A histidine on one of the target's strands sits at the center of this site, with several binder side chains gathered around it. The target is a DUF2690 domain-containing protein from Streptomyces, and the design is a 65-residue minibinder.

Target: MAVHRLPRLLAGTLAVLALGVTAPAEASTQAAAAPACKGASCNGKNPNTTGCDKDAVTPAGAVARSAGGGPAVQMRYSKKCNAVWARFESAANSSWRGKLEIKNGKPYVFHASPNYPAYTKMVNAGLATRPCVEHYDGAGGSWACTEKWY

Starting binder: MIVSKRRYPAKLKNGTKVIAEAHYDKNGKVTILIMYDKEGNNYEVQDKSEVVEVASETIKKYLGM

In silico complex, binder last:
């Protein structure tokens, strides 16, 4: 019997996400966990692994849609983390792209994923932001953004 | 117009290993480059100098390598 590929290797592979950081233990207590960051300290952090997505809402009107249809991009807000990010409402072809536009800043441009609703890393909610979406055909320039900044 | 997409392992200047996804037009040119990190986030490459290794001649051409 070949005992190579023991549970250690498989556990080690899965445990790279679980054992390499304390986040797995924090994820296992997700219902009671405090937010890992707040405001500017959330900049560039993942809303899922920080737990900020647990209390996220989409502010009214903070959804961008292309006139021709397709997936929508929402802006998500966590009150606990005081952070925002952009998120596709659904999985979609990676020819769709979104952005979190930041007033007086560089936008966070990202693409849809066929496997999961894709999302950006977080920015401080104190910044004025808005969601945008387009179907990218190689030329660009057809962004559908919300009129309002949030 | 994007007609195909391909993924390659790549390395960033800061040593981070990522998956680069290139989108190709009908002429076989890369028109957009997307990086996927290990946490599942992606971003469209804006600073081409951030990529230091990739085993794709079409991506190297896009990056000016």
């Amino acid at each position: 019997m070949a005992v190579h590929r023991l549970p250690r290797l498989l556990a080690g592979t899965l445990a790279v996400l679980a054992l390499g950081v304390t986040a797995p233990a924090e994820a296992s207590t997700q219902a009671a966990a405090a937010p890992a960051c707040k405001g500017a300290s959330c900049n560039g952090k993942n809303p899922n692994t920080t737990g900020c997505d647990k209390d996220a809402v989409t502010p009214a009107g903070a959804v961008a849609r292309s006139a021709g249809g397709g997936p929508a991009v929402q802006m998500r807000y966590s009150k606990k983390c005081n952070a925002v990010w952009a998120r596709f409402e659904s999985a979609a072809n990676s020819s769709w792209r979104g952005k979190l536009e930041i007033k007086n800043g560089k936008p966070y441009v990202f693409h849809a994923s066929p496997n999961y609703p894709a999302y950006t890393k977080m920015v401080n909610a104190g910044l004025a932001t808005r969601p945008c979406v387009e179907h990218y055909d190689g030329a660009g320039g057809s962004w559908a953004c919300t009129e309002k900044w949030y | 117009m994007i007609v195909s997409k391909r993924r390659y392992p790549a390395k960033l200047k800061n040593g981070t290993k990522v998956i680069a996804e290139a989108h190709y037009d009908k002429n076989g040119k890369v028109t957009i480059l997307i990086m996927y990190d290990k946490e599942g986030n992606n971003y469209e490459v804006q600073d081409k100098s951030e990529v230091v290794e990739v085993a794709s001649e079409t991506i190297k051409k896009y990056l000016g390598m």

Every structure here, and every rise or fall in binding, is a computed prediction that no measurement has confirmed.

At the start, binder I32, I34, N42 and E44 all touch that histidine, target H111. Nearby, binder D37 and N41 meet target K121. Each step below is compared with the parent, meaning the best design so far, and all mutations are in the binder.

Step 1 is I32L, and computed binding stays about level. On the binder's third strand, leucine rests against target H111 and Y136 just as isoleucine does, so either hydrophobic shape seems to fit. Binder I2 also picks up a contact with target D137, but the parent keeps I32.

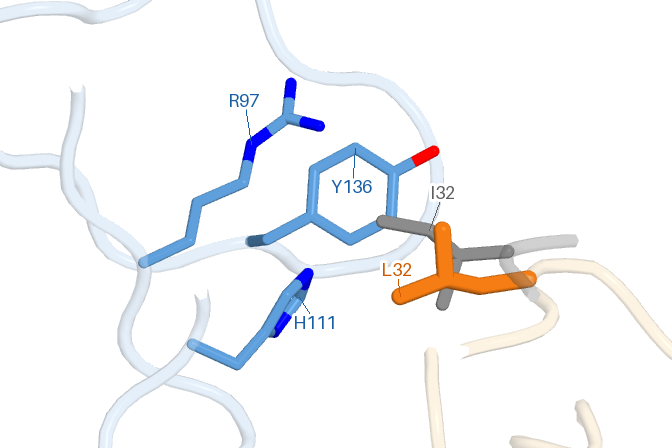
I32L beside target R97, H111 and Y136, with the old side chain in gray, the new one in orange and target residues in blue. Here and below, any dashes link polar atoms that lie close in one sampled model; only those that persist from model to model count as bonds in the text.

Step 2 combines N42S and E44M, giving a far poorer predicted binder. In the parent, N42 on the fourth strand hydrogen-bonds to the backbone of target H111. E44, in the following loop, forms a salt bridge with target R97, a hydrogen bond to H111 and a backbone pairing with V109. The variant cannot be placed reliably on the target. Losing the charge or shortening the asparagine could each contribute.

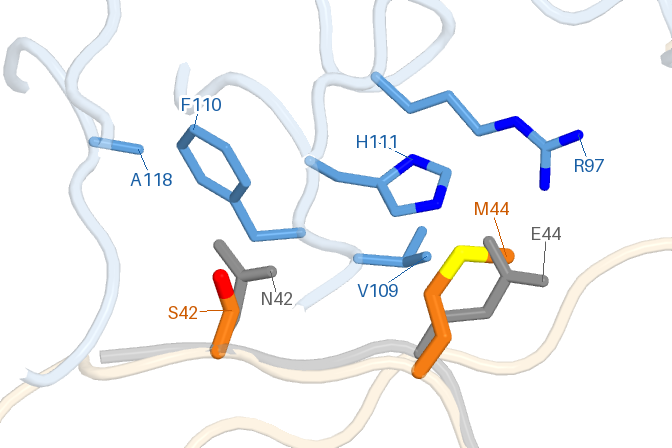
N42S and E44M laid onto the parent's pose, with target R97, V109, F110, H111 and A118.

With E21L in step 3, the modelled interaction is essentially unchanged. Neither side chain at this second-strand position keeps a steady contact with the target, which probably explains the tolerance. E21 stays.

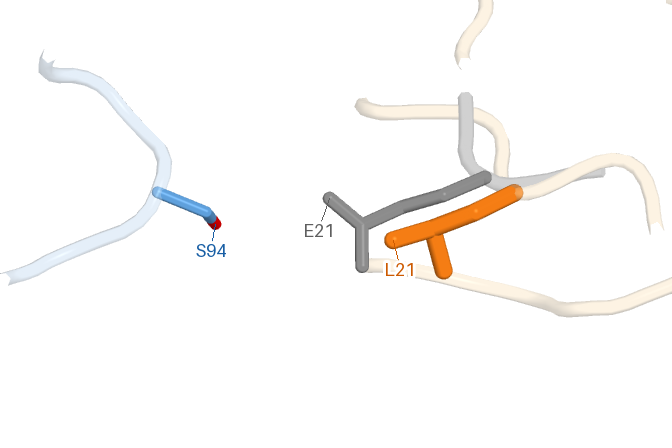
E21L shown with target S94.

Step 4 pairs E21D with I32S, and computed binding goes down sharply, with no dependable binding geometry. Since position 21 accepts leucine, the likelier culprit is I32S: a small polar serine is a poor substitute for isoleucine against the rings of target H111 and Y136. Neither mutation is tested alone, though.

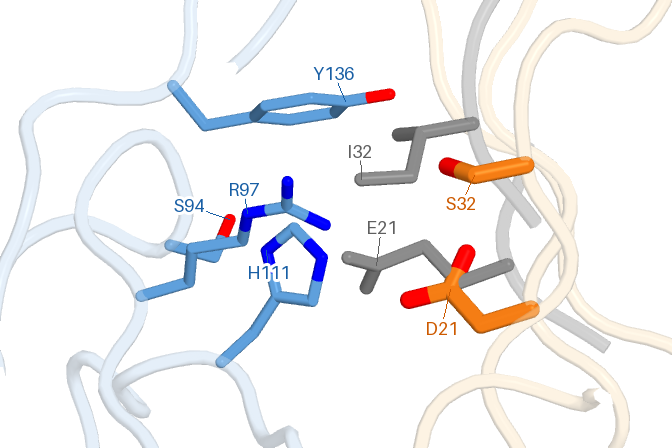
E21D and I32S with target S94, R97, H111 and Y136.

In step 5, E44K makes the modelled interaction much weaker. The binder no longer settles into a clear position. The natural inference is electrostatic, since lysine puts a positive charge where glutamate pairs with the positive R97 of the target.

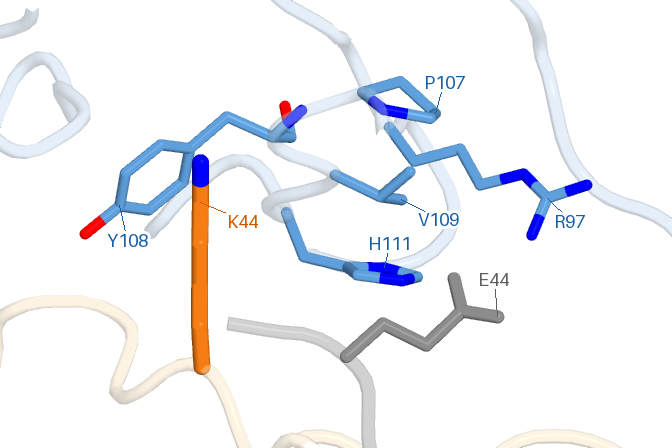
E44K laid onto the parent's pose, near target R97, P107, Y108, V109 and H111.

Step 6, N42Y, yields a much poorer predicted binder. The parent's asparagine lies close against target H111 and bonds to its backbone. A bulky tyrosine ring probably cannot do the same, although the variant's placement is too uncertain to show it.

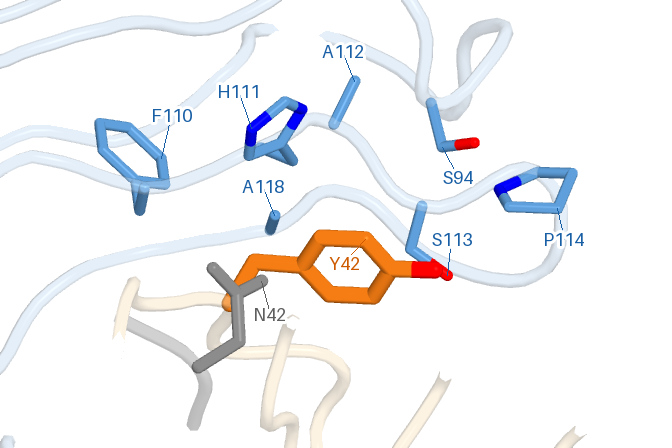
N42Y among target S94, F110, H111, A112, S113, P114 and A118.

Step 7 brings T31L and N41I, and computed binding goes up by a wide margin. Position 31 only grazes target Y136 and G138, before and after. On the fourth strand, N41 hydrogen-bonds to target N46 and the Y119 backbone while leaning on K121; isoleucine gives up those bonds and nestles against N46, Y119, T120 and K121. Binder E39 now hydrogen-bonds to target N46, and binder I32 loses touch with target H111.

Covering this patch with a hydrophobic side chain may be worth more than hydrogen bonds that have to compete with water. The contacts point toward N41I, but this step cannot divide the credit. Both mutations enter the new parent.

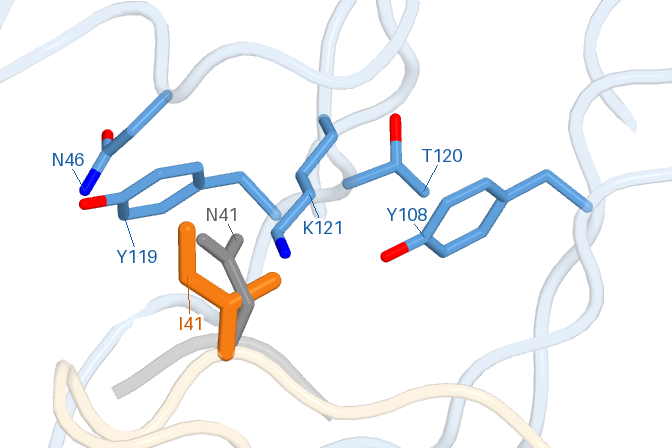
N41I with target N46, Y108, Y119, T120 and K121.

D37Y and I41Q come together in step 8, where the modelled interaction gets far weaker. No trustworthy complex emerges. Tyrosine removes the third-strand charge that pairs with target K121, and glutamine makes position 41 polar again, so both plausibly disturb the same patch.

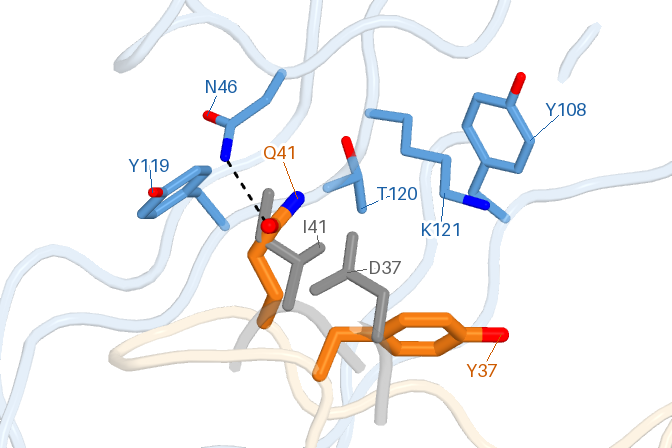
D37Y and I41Q with target N46, Y108, Y119, T120 and K121.

Step 9 tries N42T with E44W, and computed binding falls steeply. The new contacts cannot be read with confidence. Tryptophan cannot replace the salt bridge to target R97, and the branched threonine may fit badly where asparagine meets target F110 and the H111 backbone.

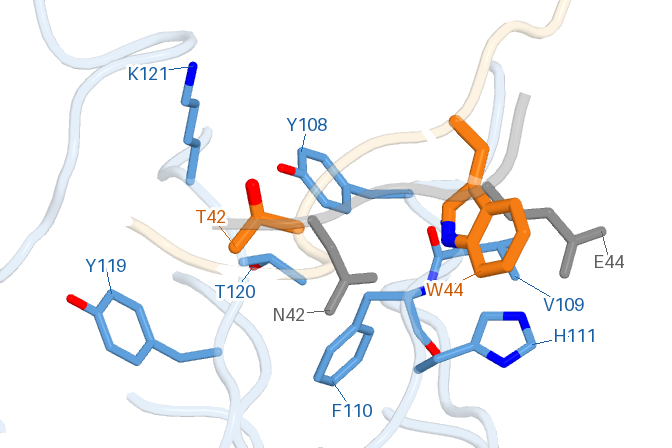
N42T and E44W laid onto the parent's pose, with target Y108, V109, F110, H111, Y119, T120 and K121.

N42V alone, in step 10, is a poorer predicted binder. Valine bonds to target H111 through its own backbone and touches H111, Y116 and A118, giving up asparagine's contact with F110. Binder K5 gains hydrogen bonds to target N93 and S95, and binder E21 to target S94. However, the links from binder D37 to target K121 and from binder E39 to target N46 disappear, and those losses may outweigh the gains.

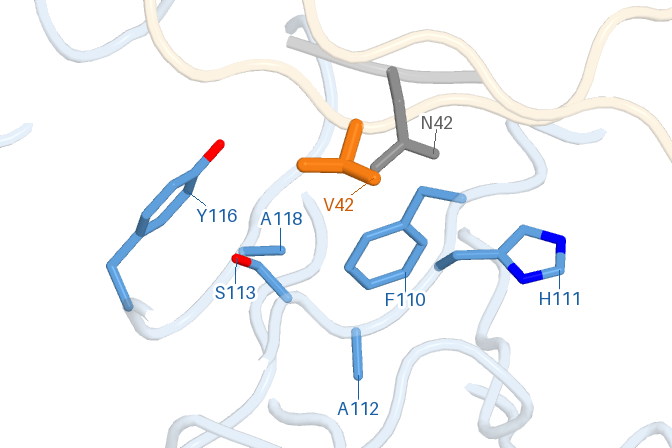
N42V beside target F110, H111, A112, S113, Y116 and A118.

Step 11 is L31K, which leaves computed binding about where it is. Lysine lies against target G138, which leucine only brushes, and binder I32 and E44 gain packing against target H111. The position apparently has no need for a hydrophobic residue, which hints that N41I matters more in step 7. The parent retains L31.

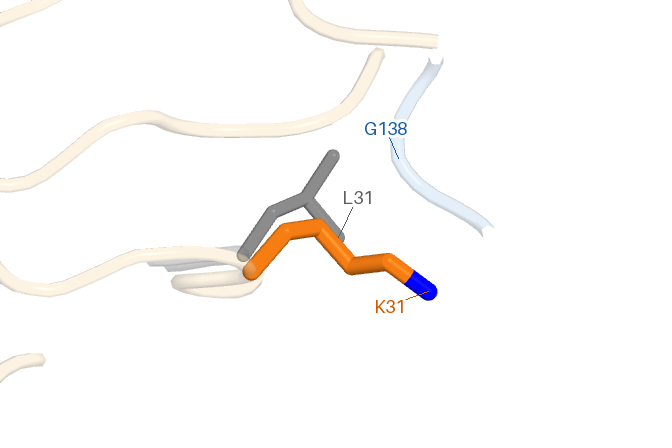
L31K next to target G138.

In step 12, I34H plus D37E weakens the modelled interaction greatly, leaving the binder without a well-defined position. Histidine puts a polar ring where the third-strand isoleucine presses on target H111. Glutamate keeps the charge for target K121 but extends it by one carbon. Either could be responsible.

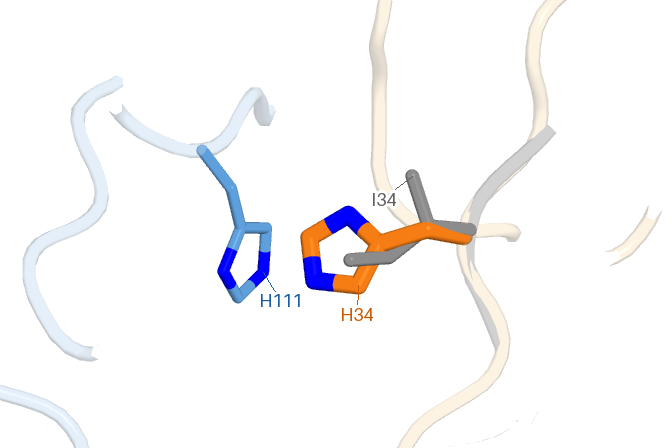
I34H laid onto the parent's pose, with target H111.

Step 13 makes N42H and Q46Y, and the result is a far poorer predicted binder. In the parent, N42 sits against target F110 and H111, while the loop residue Q46 touches target V109. Two new rings might crowd that target strand, but the complex is too uncertain to tell.

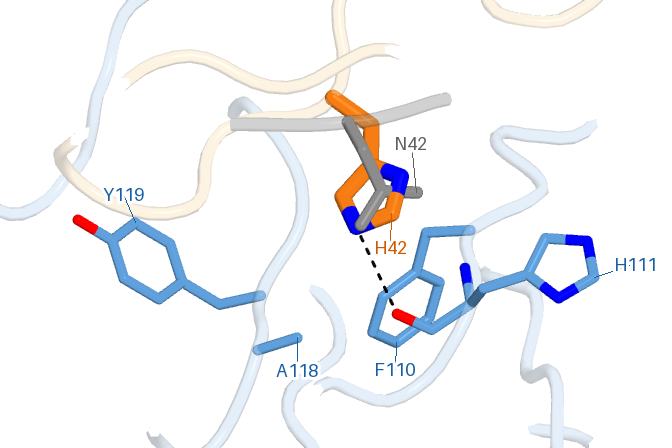
N42H with target F110, H111, A118 and Y119.

With I32T and D37H in step 14, computed binding goes a long way down. Threonine still touches target Y136, whereas histidine loses the salt bridge to target K121 and finds no lasting partner. That makes D37H the stronger suspect, though a more polar position 32 may also cost something. New hydrogen bonds from binder K5 and E21 to target N93, S94 and S95 do not compensate.

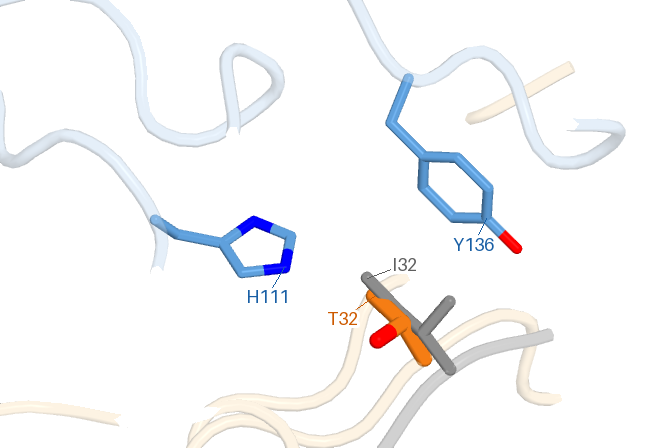
I32T with target H111 and Y136.

Step 15 is Y43F, and the modelled interaction gets much stronger. This fourth-strand tyrosine leans on target Y108, while phenylalanine, lacking only the hydroxyl, just skims V109 and F110. Its own contacts therefore do not explain the gain. Binder I32, N42 and E44 all gain packing against target H111, which suggests that the binder seats better around the histidine. Y43F is carried into the parent.

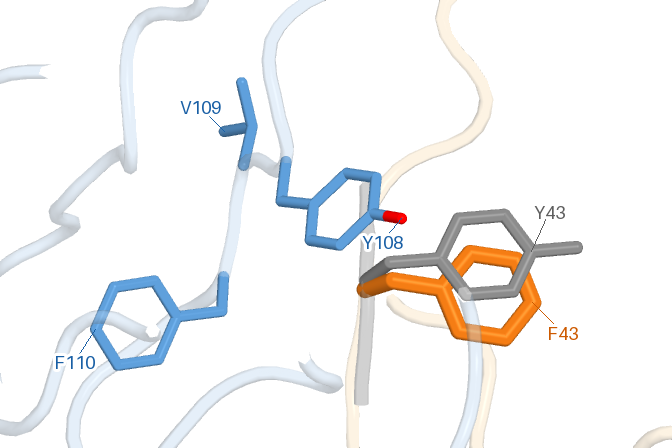
Y43F beside target Y108, V109 and F110.

Step 16 joins L31Q to D37E, producing a much poorer predicted binder. Position 31 stays marginal and glutamate still pairs with target K121, but the binder shifts. Its E39 leaves target N46 and its Q46 leaves target V109, while its I2 reaches target G138 and its K5 reaches target N93 and S95. The longer acid may preserve the salt bridge at the expense of the surrounding fit, although L31Q cannot be excluded.

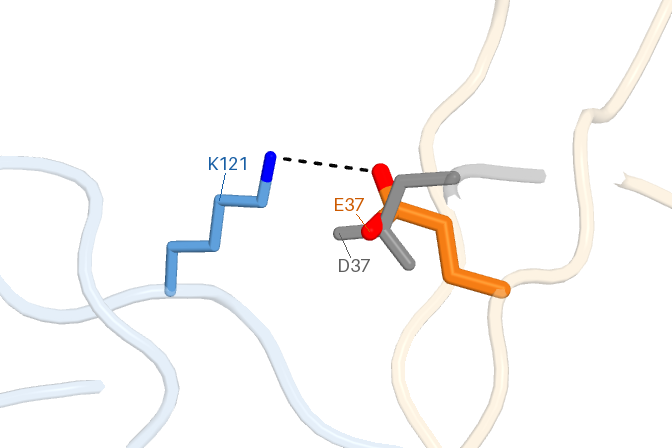
D37E with target K121.

In step 17, L31T and N42S send computed binding down. Threonine makes no steady contact. Serine keeps the hydrogen bond to the target H111 backbone and adds a backbone pairing with target Y119, but loses asparagine's packing against F110 and H111. Binder Q46 also leaves target V109. Serine may be too small to fill the space, though its effect is not isolated, and the parent stands.

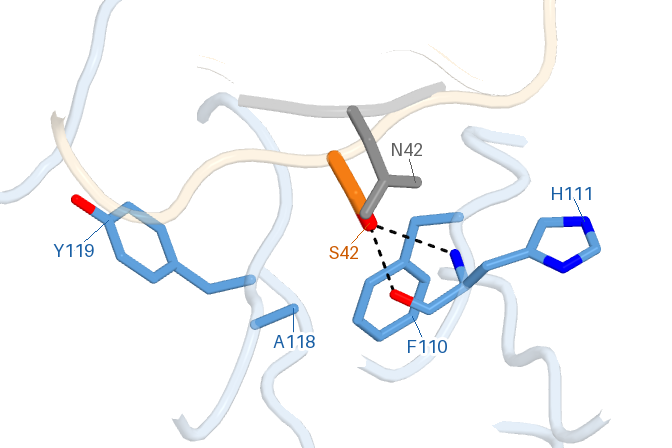
N42S with target F110, H111, A118 and Y119.

The best design overall is the one from step 15, which carries T31L, N41I and Y43F. It is a far better predicted binder than the start, and its interface is modelled with confidence.

Final binder: MIVSKRRYPAKLKNGTKVIAEAHYDKNGKVLILIMYDKEGINFEVQDKSEVVEVASETIKKYLGM

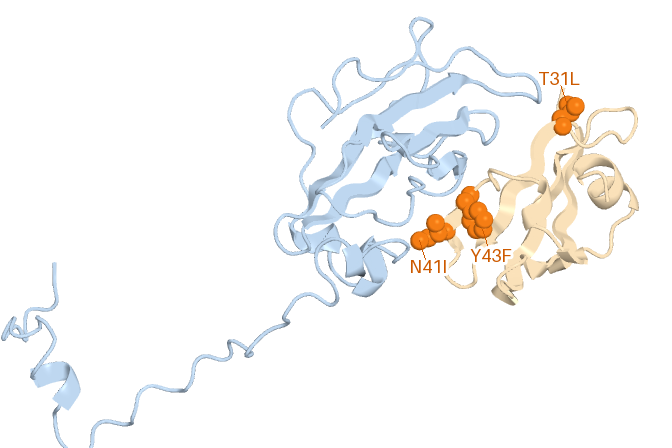
The whole final complex, with the target in pale blue, the binder in pale orange and side chains that differ from the start as orange spheres.

For this target, the predictions favor a binder that closes around H111 and offers an acid to each of R97 and K121. On the binder, that means hydrophobic side chains at 32 (isoleucine or leucine) and probably 34, glutamate at 44 and the shorter aspartate at 37. Asparagine is preferred at 42, where it both packs and bonds to the target backbone. The predictions also favor phenylalanine over tyrosine at 43 and, on less direct evidence, isoleucine at 41 against target N46 and Y119 through K121. Binder positions 21 and 31 look more forgiving.

The clearest things to avoid are a positive charge at 44 and a bulky ring or valine at 42. Polar replacements at 32, 34 or 41 and changes to D37 also lower computed binding, though each is seen only alongside another mutation. Extra hydrogen bonds to target N93 through S95 are not expected to make up for disturbing these central contacts.